# Nanobody variants against small, acid-soluble spore protein N

Target, small, acid-soluble spore protein N from Bacillaceae: MPYNKNKQQAFQAAQQAYVQLEEAFQQLDEESPDYGHQSKEAHEELNEAEQIIQKAYIVASEHQKRQLDSYSQELAQRKSDLI

Starting nanobody, numbered sequentially along the chain: QWQLVESGGGLVQAGGSLRLSCTASGFTFSTFSMGWYRQTAGNEREWVAFILSNGETGYADSVKGRFTISRDNAKNTVYLQMNSLKPEDTAVYYCAAINIDFPIGTYTIYEYWGQGTPVTVSS

Folding the sequences together gives this model.
Amino acid sequence: MPYNKNKQQAFQAAQQAYVQLEEAFQQLDEESPDYGHQSKEAHEELNEAEQIIQKAYIVASEHQKRQLDSYSQELAQRKSDLI
Amino acid sequence: QWQLVESGGGLVQAGGSLRLSCTASGFTFSTFSMGWYRQTAGNEREWVAFILSNGETGYADSVKGRFTISRDNAKNTVYLQMNSLKPEDTAVYYCAAINIDFPIGTYTIYEYWGQGTPVTVSS
Repeated sequence: MPYNKNKQQAFQAAQQAYVQLEEAFQQLDEESPDYGHQSKEAHEELNEAEQIIQKAYIVASEHQKRQLDSYSQELAQRKSDLI
Repeated sequence: QWQLVESGGGLVQAGGSLRLSCTASGFTFSTFSMGWYRQTAGNEREWVAFILSNGETGYADSVKGRFTISRDNAKNTVYLQMNSLKPEDTAVYYCAAINIDFPIGTYTIYEYWGQGTPVTVSS
């Protein structure tokens, strides 16, 4: 079967964006003097992850879509945490 | 009610060109990503090209350099220009509209499909 390189790259980008999002949220500390900068980075990672996940859905297999659903749910929760 | 209507399919000789159109209604076209897919009998639907709401494009390796996707938000239409057609491009071509909305605490997937337009490339 032909191998679609864009499918794998798009899914891997979504996985990496999810990891980067989690790292940005784990270091977030309202009591830190760096909170303003940390919060800005978390918002930027959130916006980037949304775009990457949408792109991945376009090319994803049904199996990959189930994992993308998990990322989408976590992203939605993190969005709620920033508000 | 949303609708996607493909047109422009038909019979063409190898080496020829064809332009597919997909016209949308019933949703905010400019916020959706659009894709073209194709399917032959007995096989899974294969992704061909995408164009995001921001205009970014991507192509399957099998069509790079031969196919071009574009969109006209004023006409609610996405296009697929297919050049240097080969017999292996013979398929039913489908357009799809995809958007994932991330409201607070949840997400919603909008995924709309057209009925397809057949393309036959003769040798």

Every structure and effect reported here came from computational prediction of the interface, not from measurement.

## p.Tyr107Ala

Binder Tyr107, in CDR3, lay against target Asp69, Ser72 and Gln73 and hydrogen-bonded to the Asp69 backbone. For p.Tyr107Ala, predicted binding was far lower, and the starting design remained the incumbent. The mutant could not be placed reliably. Losing the ring may have removed support that this particular sequence needed.

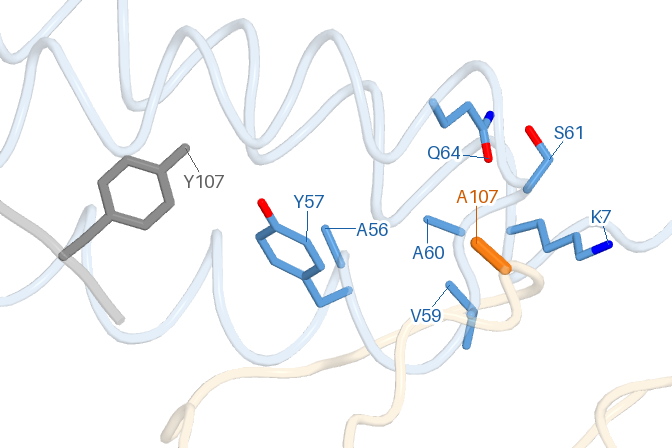
p.Tyr107Ala overlaid on the earlier pose, with the old side chain gray, the new one orange and target residues, including Tyr57, Val59 and Gln64, blue. Dashes in these pictures mark polar contacts in a single prediction; the discussion ignores those that don't recur across predictions.

## p.Ser33Asn

Binder Ser33, in CDR1, touched target Ile58. With asparagine there, the model suggested, binding would probably be improved, and the mutant became the incumbent. Asn33 kept the Ile58 contact and hydrogen-bonded to target Gln54, presumably because its amide reached farther than the serine hydroxyl.

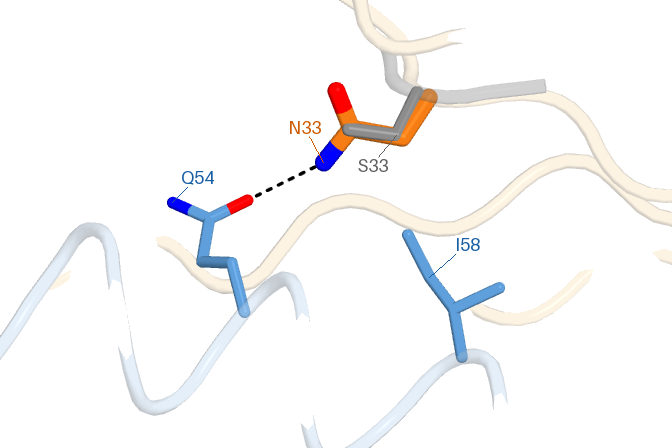
p.Ser33Asn with target Gln54 and Ile58.

## p.Tyr59Gln, p.Ile98Leu, p.Asn99Pro and p.Tyr107Val

The backbone of CDR2 Tyr59 bonded to target Asn6. In CDR3, Ile98 met target Ile58, Asn99 grazed target Gln54, and Tyr107 covered target Asp69, Ser72 and Gln73. Given these swaps, the model expected greatly diminished binding, and the incumbent stood. No dependable complex emerged. Proline may have distorted CDR3, but its effect was not isolated.

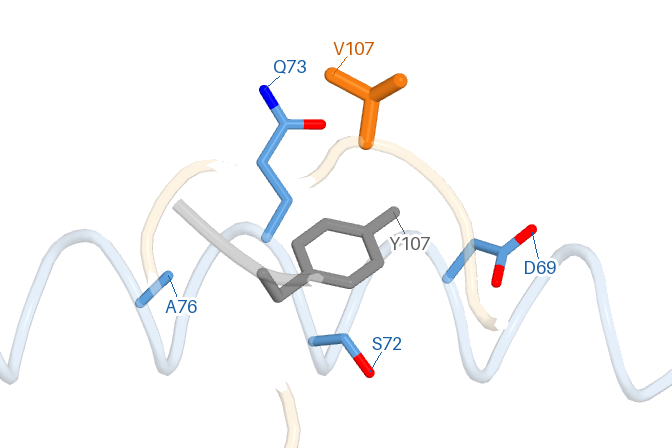
p.Tyr107Val overlaid on the earlier pose, with target Asp69, Ser72, Gln73 and Ala76.

## p.Phe102Thr and p.Glu111Tyr

In CDR3, Phe102 nestled among target Glu50, Ser72 and Leu75, while Glu111 formed a salt bridge with target Lys65. The predicted effect on binding, judged against the incumbent, was a large reduction, and neither swap was kept. The binding geometry was uncertain. Losing the aromatic packing, the charge pair or both could have been responsible.

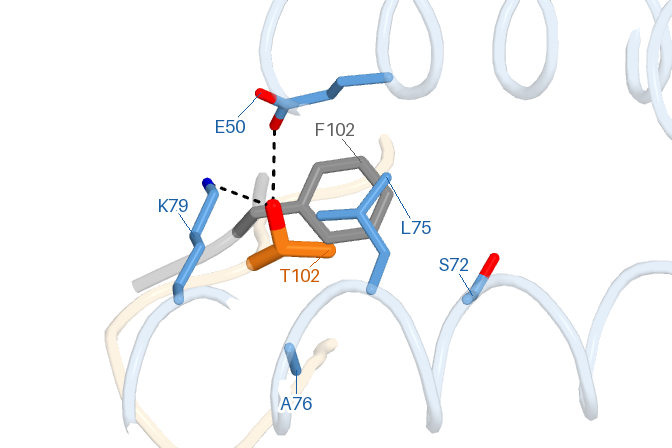
p.Phe102Thr with target Glu50, Ser72, Leu75 and Lys79.

## p.Asn99Ile and p.Tyr107Ala

CDR3 Asn99 only brushed target Gln54, whereas Tyr107 rested on target Asp69, Ser72 and Gln73. This pair improved predicted affinity and joined Asn33 in the incumbent.

Ile99 remained peripheral, while Ala107 sat against target Ser72 and Gln73 and bonded to the latter through its backbone. Binder Phe50, Leu52 and Ile98 gained contacts with target Tyr3, Lys55 and Tyr57, respectively, while the Asn33 hydrogen bond and the contacts with target Asn6 disappeared. The interface appeared to have resettled. Since p.Tyr107Ala alone had fared badly, its effect evidently depended on Asn33, Ile99 or both.

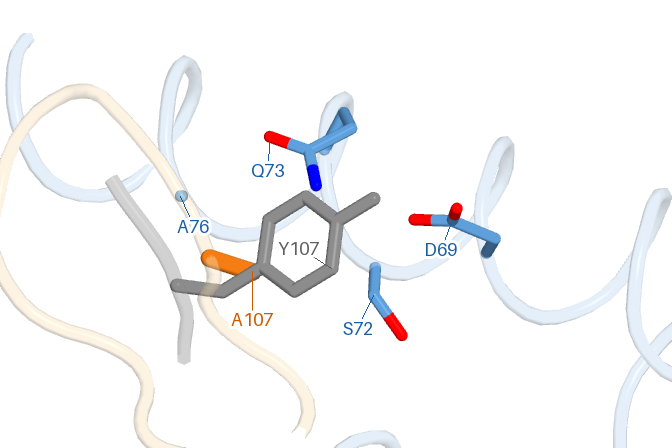
p.Tyr107Ala with target Asp69, Ser72, Gln73 and Ala76.

## p.Phe50Asn

Binder Phe50, in CDR2, pressed against target Tyr3, Ile58 and Val59. For p.Phe50Asn, computed binding was much lower, and phenylalanine stayed. The model found no convincing arrangement, plausibly because a small polar amide was a poor cover for this hydrophobic patch.

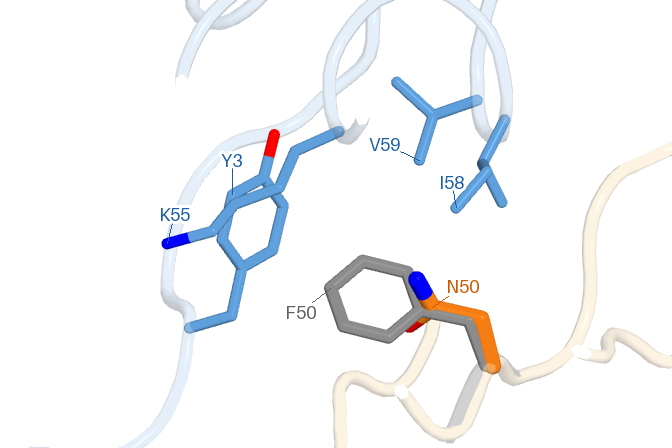
p.Phe50Asn overlaid on the earlier pose, with target Tyr3, Lys55, Ile58 and Val59.

## p.Glu56Asp, p.Ile100Tyr, p.Gly105Asn and p.Thr106Tyr

CDR2 Glu56 paired with target Lys55. In CDR3, Ile100 contacted target Ile53, Gln54 and Tyr57, the Gly105 backbone bonded to target Ala76 and Gln77, and Thr106 bonded to target Gln73. If these swaps were made, the model indicated, binding would probably be severely compromised, so none was retained. New contacts could not be assigned. Three larger side chains may have crowded CDR3, and the shorter aspartate may have strained the salt bridge.

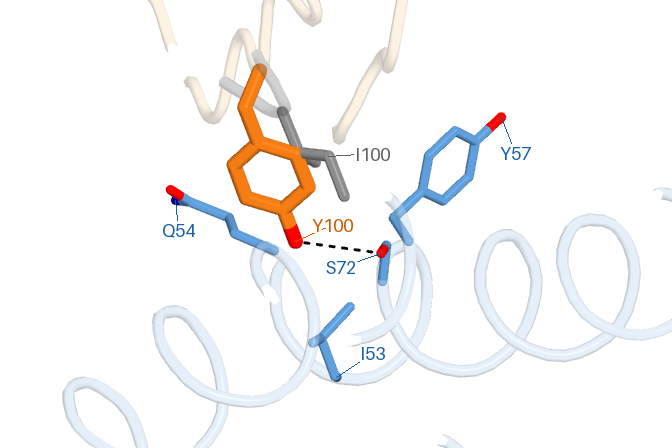
p.Ile100Tyr with target Ile53, Gln54, Tyr57 and Ser72.

## p.Phe102Tyr and p.Gly105Phe

CDR3 Phe102 contacted target Glu50, Ser72 and Leu75, and Gly105 made backbone hydrogen bonds to target Ala76 and Gln77. Given both swaps, expected binding was sharply diminished, and the incumbent held.

Tyr102 preserved the packing and added a hydrogen bond to target Ser72. Phe105 touched target Ser80 but lacked the glycine's backbone bonds, and binder Phe50 lost target Tyr3. Bulk at 105 may have lifted the loop off the helix, although the swaps were not separated.

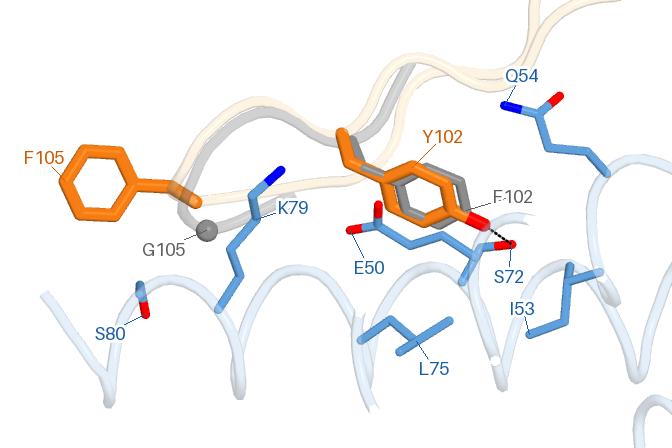
p.Phe102Tyr and p.Gly105Phe with target Glu50, Ser72, Leu75, Lys79 and Ser80.

## p.Phe102Lys

Besides its ring contacts with target Glu50, Ser72 and Leu75, CDR3 Phe102 made a backbone bond to target Lys79. The modelled effect of lysine on binding was a large reduction, and the swap was dropped. No trustworthy structure resulted. Although lysine could in principle pair with Glu50, the site seemed to need a broad nonpolar ring more than a complementary charge.

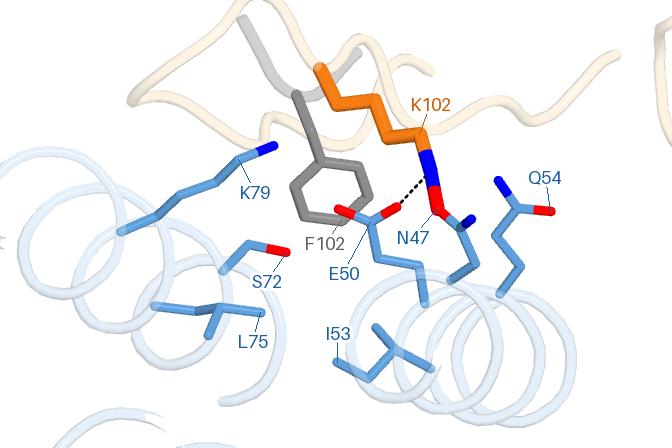
p.Phe102Lys with target Glu50, Ile53, Ser72, Leu75 and Lys79.

## p.Thr57Pro

CDR2 Thr57 shared a main-chain hydrogen bond with target Tyr3. Proline left predicted affinity about as it was, and the incumbent kept threonine. Pro57, which has no backbone NH, made no persistent target contact, suggesting that this bond to the target's N-terminal loop contributed little.

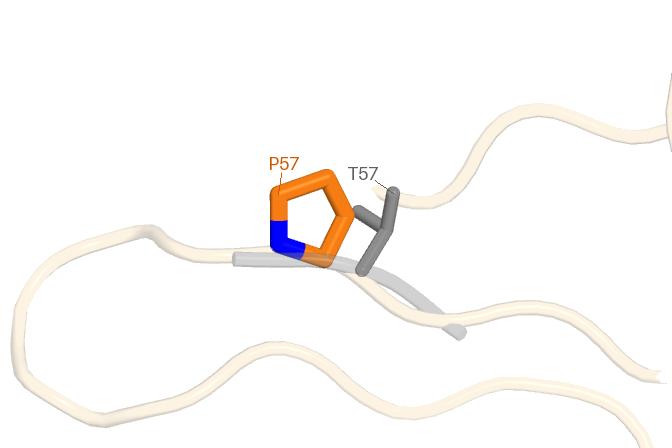
p.Thr57Pro, with no target residue near enough to be drawn.

## p.Phe50Met and p.Gly58Arg

In CDR2, Phe50 covered target Tyr3, Ile58 and Val59, while binder Gly58 scarcely reached Tyr3. For this pair, predicted binding was far lower, leaving the incumbent in place. The mutant's position was unresolved. Flexible methionine may have substituted poorly for a flat ring, or arginine may have lacked room.

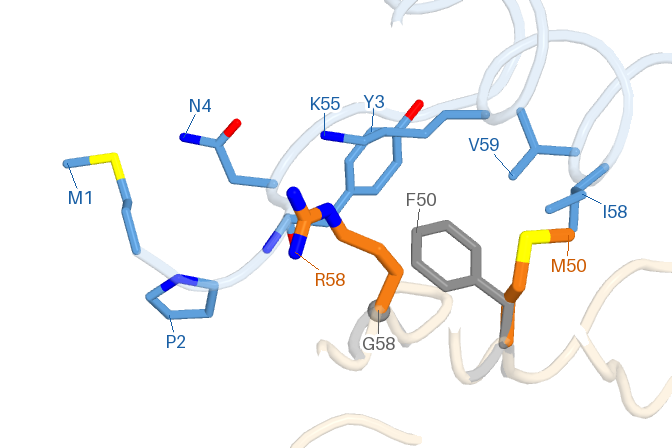
p.Phe50Met and p.Gly58Arg overlaid on the earlier pose, with target Tyr3, Lys55, Ile58 and Val59.

## p.Phe50Met, p.Ile100Leu, p.Ala107Arg and p.Glu111Met

CDR2 Phe50 lay on the target's Ile58 patch. In CDR3, Ile100 met target Ile53, Gln54 and Tyr57, Ala107 met target Ser72 and Gln73, and Glu111 bonded to target Tyr57 and Lys65. With these swaps, modelled binding would probably be badly compromised, and all were discarded. No reliable complex was obtained. Altered packing, crowding at 107 and the missing charge at 111 were all possible causes.

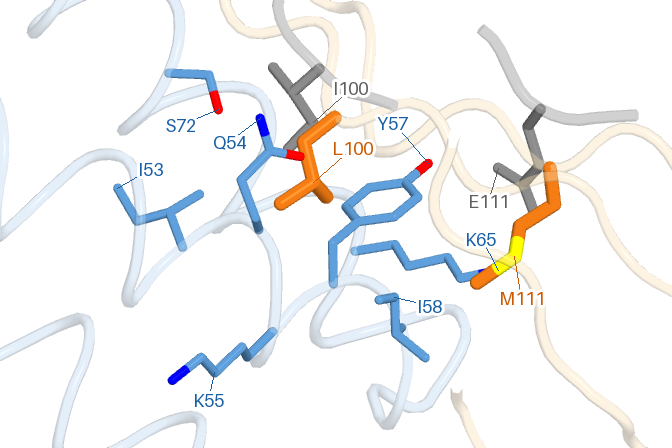
p.Ile100Leu and p.Glu111Met overlaid on the earlier pose, with target Ile53, Gln54, Tyr57 and Lys65.

## p.Ile99Lys, p.Pro103Gly, p.Ile104Phe and p.Ala107Ser

In CDR3, Ile99 and Pro103 skimmed target Gln54 and Ala76, respectively. Ile104 touched target Ser80, and Ala107 adjoined target Ser72 and Gln73. Given these swaps, the model expected improved binding, and all four entered the incumbent.

Phe104 spread across target Lys79, Ser80 and Ile83, and Ser107 added hydrogen bonds to Ser72 and Gln73. Lys99 and Gly103 stayed marginal, while contact with target Ile53 passed from binder Ile100 to Phe102. A wider ring at the helix end and a small hydroxyl beside polar residues may both have helped, but no swap could be credited alone.

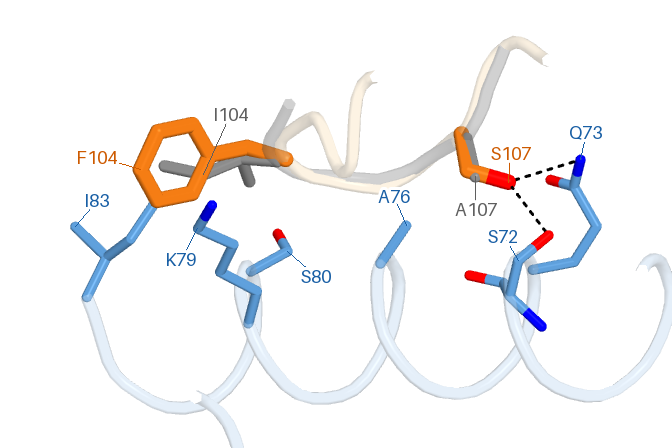
p.Ala107Ser and p.Ile104Phe with target Ser72, Gln73, Lys79, Ser80 and Ile83.

## p.Phe50Pro and p.Ser107Thr

CDR2 Phe50 now contacted target Tyr3, Lys55, Ile58 and Val59, and CDR3 Ser107 bonded to target Ser72 and Gln73. The computed effect on binding was a reduction, and the incumbent was retained. Pro50 reached only Tyr3 and Ile58, Thr107 kept only part of the serine's hydrogen bonding, and binder Ile98 lost target Ile58. Thinner contact at either site could have explained the decline.

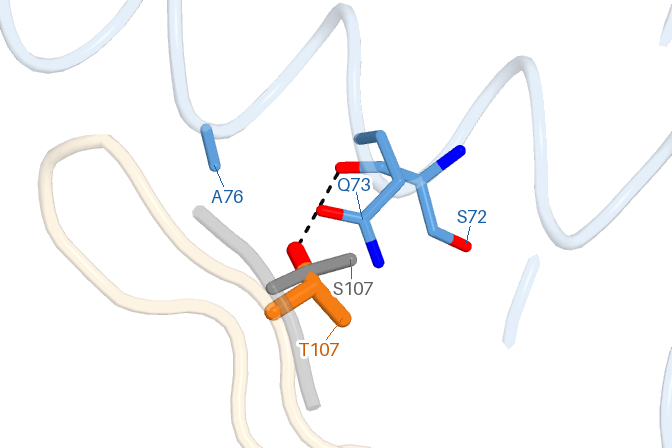
p.Ser107Thr with target Ser72, Gln73 and Ala76.

## p.Thr57Lys and p.Ile109Asn

CDR2 Thr57 bonded to the backbone of target Tyr3, and CDR3 Ile109 leaned on target Tyr57 and Asp69. This pair weakened predicted affinity and was not carried forward. Lys57 had no lasting contact, Asn109 bonded to Asp69 but left Tyr57, and binder Ser107 lost a bond to target Ser72. Because proline had been tolerated at binder position 57, lost hydrophobic packing at 109 was the likelier, though unproven, cause.

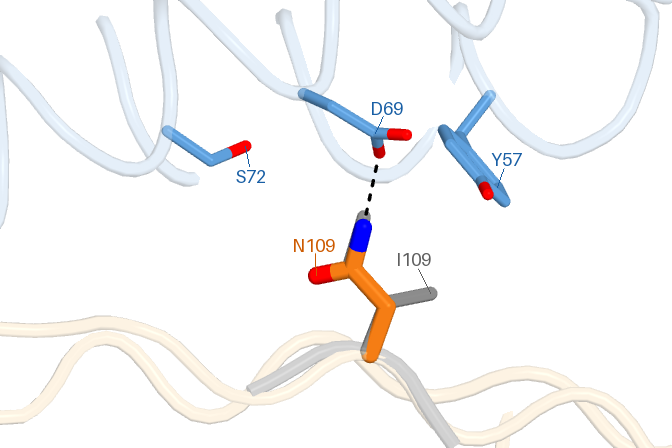
p.Ile109Asn with target Tyr57, Asp69 and Ser72.

## p.Phe50Leu, p.Leu52Lys, p.Glu56Arg and p.Tyr59Leu

In CDR2, Phe50 and Leu52 touched target Lys55, Glu56 formed a salt bridge with it, and Tyr59 grazed target Tyr3. For these swaps, expected binding was much lower, and the incumbent stood. The model settled on no clear orientation. Two new positive charges near Lys55 may have repelled it, and the ring over target Ile58 and Val59 was also gone.

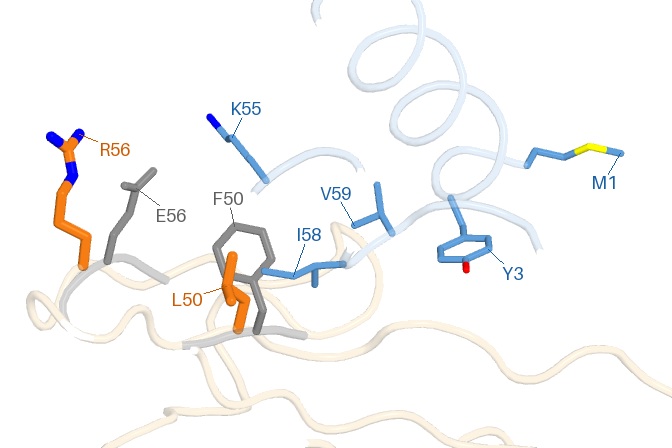
p.Phe50Leu and p.Glu56Arg with target Tyr3, Lys55, Ile58 and Val59.

## p.Gly105His and p.Ile109Tyr

In CDR3, Gly105 shared a main-chain bond with target Ala76, and Ile109 contacted target Tyr57 and Asp69. If both were swapped, the model indicated, binding would probably be heavily compromised, so neither was kept. His105 retained the Ala76 bond and added one to target Ser80, while Tyr109 touched only Tyr57. Binder Phe50, Thr57 and Ile98 each lost a contact, suggesting that the bulkier residues shifted the wider interface.

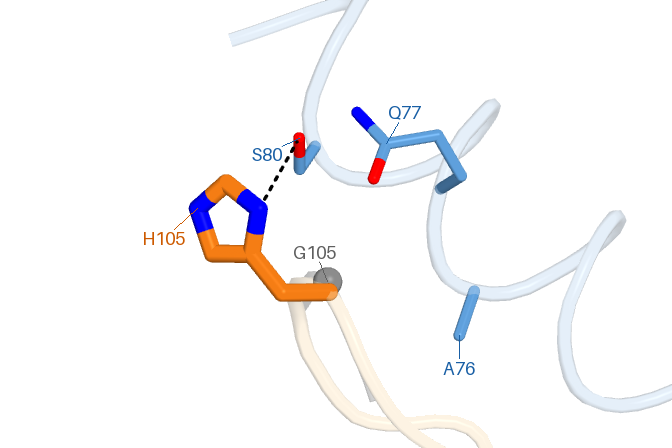
p.Gly105His with target Ala76, Gln77 and Ser80.

## p.Ile100Leu, p.Asp101Asn, p.Gly105Asn and p.Thr106Val

In CDR3, Ile100 engaged target Gln54 and Tyr57, Asp101 had no stable partner, Gly105 bonded to target Ala76, and Thr106 brushed target Gln73 and Ala76. Given these swaps, the model expected diminished binding, and the incumbent remained. Leu100 kept Tyr57 but lost both packing and a backbone bond with Gln54, while the other swapped positions kept their contact patterns. Binder Phe50 and Ser107 also lost a contact each. Leucine's different branching may have contributed, but it was not tested alone.

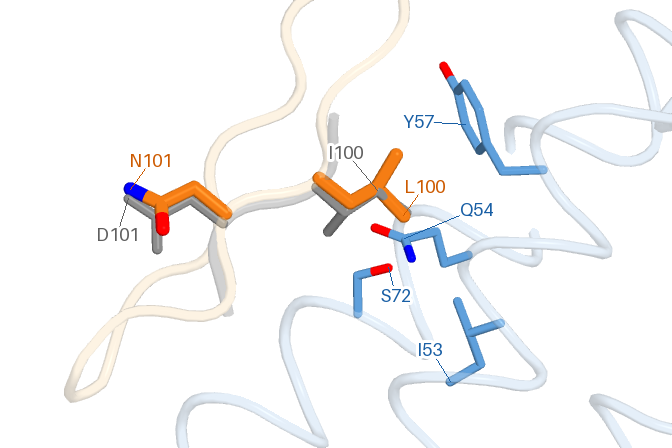
p.Ile100Leu and p.Asp101Asn with target Ile53, Gln54, Tyr57 and Ser72.

## p.Ser33Asn, p.Asn99Lys, p.Pro103Gly, p.Ile104Phe and p.Tyr107Ser combined

The best design overall carried these five swaps. Its interface was modelled with confidence, and its predicted binding was far better than that of the start.

Final nanobody: QWQLVESGGGLVQAGGSLRLSCTASGFTFSTFNMGWYRQTAGNEREWVAFILSNGETGYADSVKGRFTISRDNAKNTVYLQMNSLKPEDTAVYYCAAIKIDFGFGTSTIYEYWGQGTPVTVSS

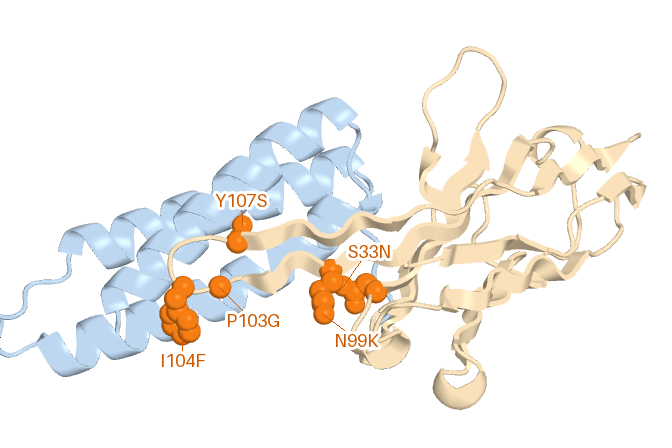
The whole final complex, with the target pale blue, the binder pale orange and side chains differing from the start as orange spheres.

The predictions favored aromatic anchors at binder positions 50 and 102, the first over target Tyr3, Lys55, Ile58 and Val59 and the second among target Glu50, Ile53, Ser72 and Leu75. Between them, binder isoleucines 98, 100 and 109 gathered around target Tyr57, while acidic Glu56 and Glu111 paired with target Lys55 and Lys65. Asparagine was preferred to serine at binder position 33, although its hydrogen bond did not persist. Along the target's last helix, the favored CDR3 combined an aromatic residue at 104, glycine at 105 and a small hydroxyl at 107. Those three preferences came from combined swaps, and the response at 107 depended on the surrounding sequence.

The predictions argued against polar or charged replacements for either anchor. Less directly, they disfavored side chains at binder position 105, positive charge near target Lys55, and giving up close packing or CDR3 backbone bonds for an extra side-chain hydrogen bond.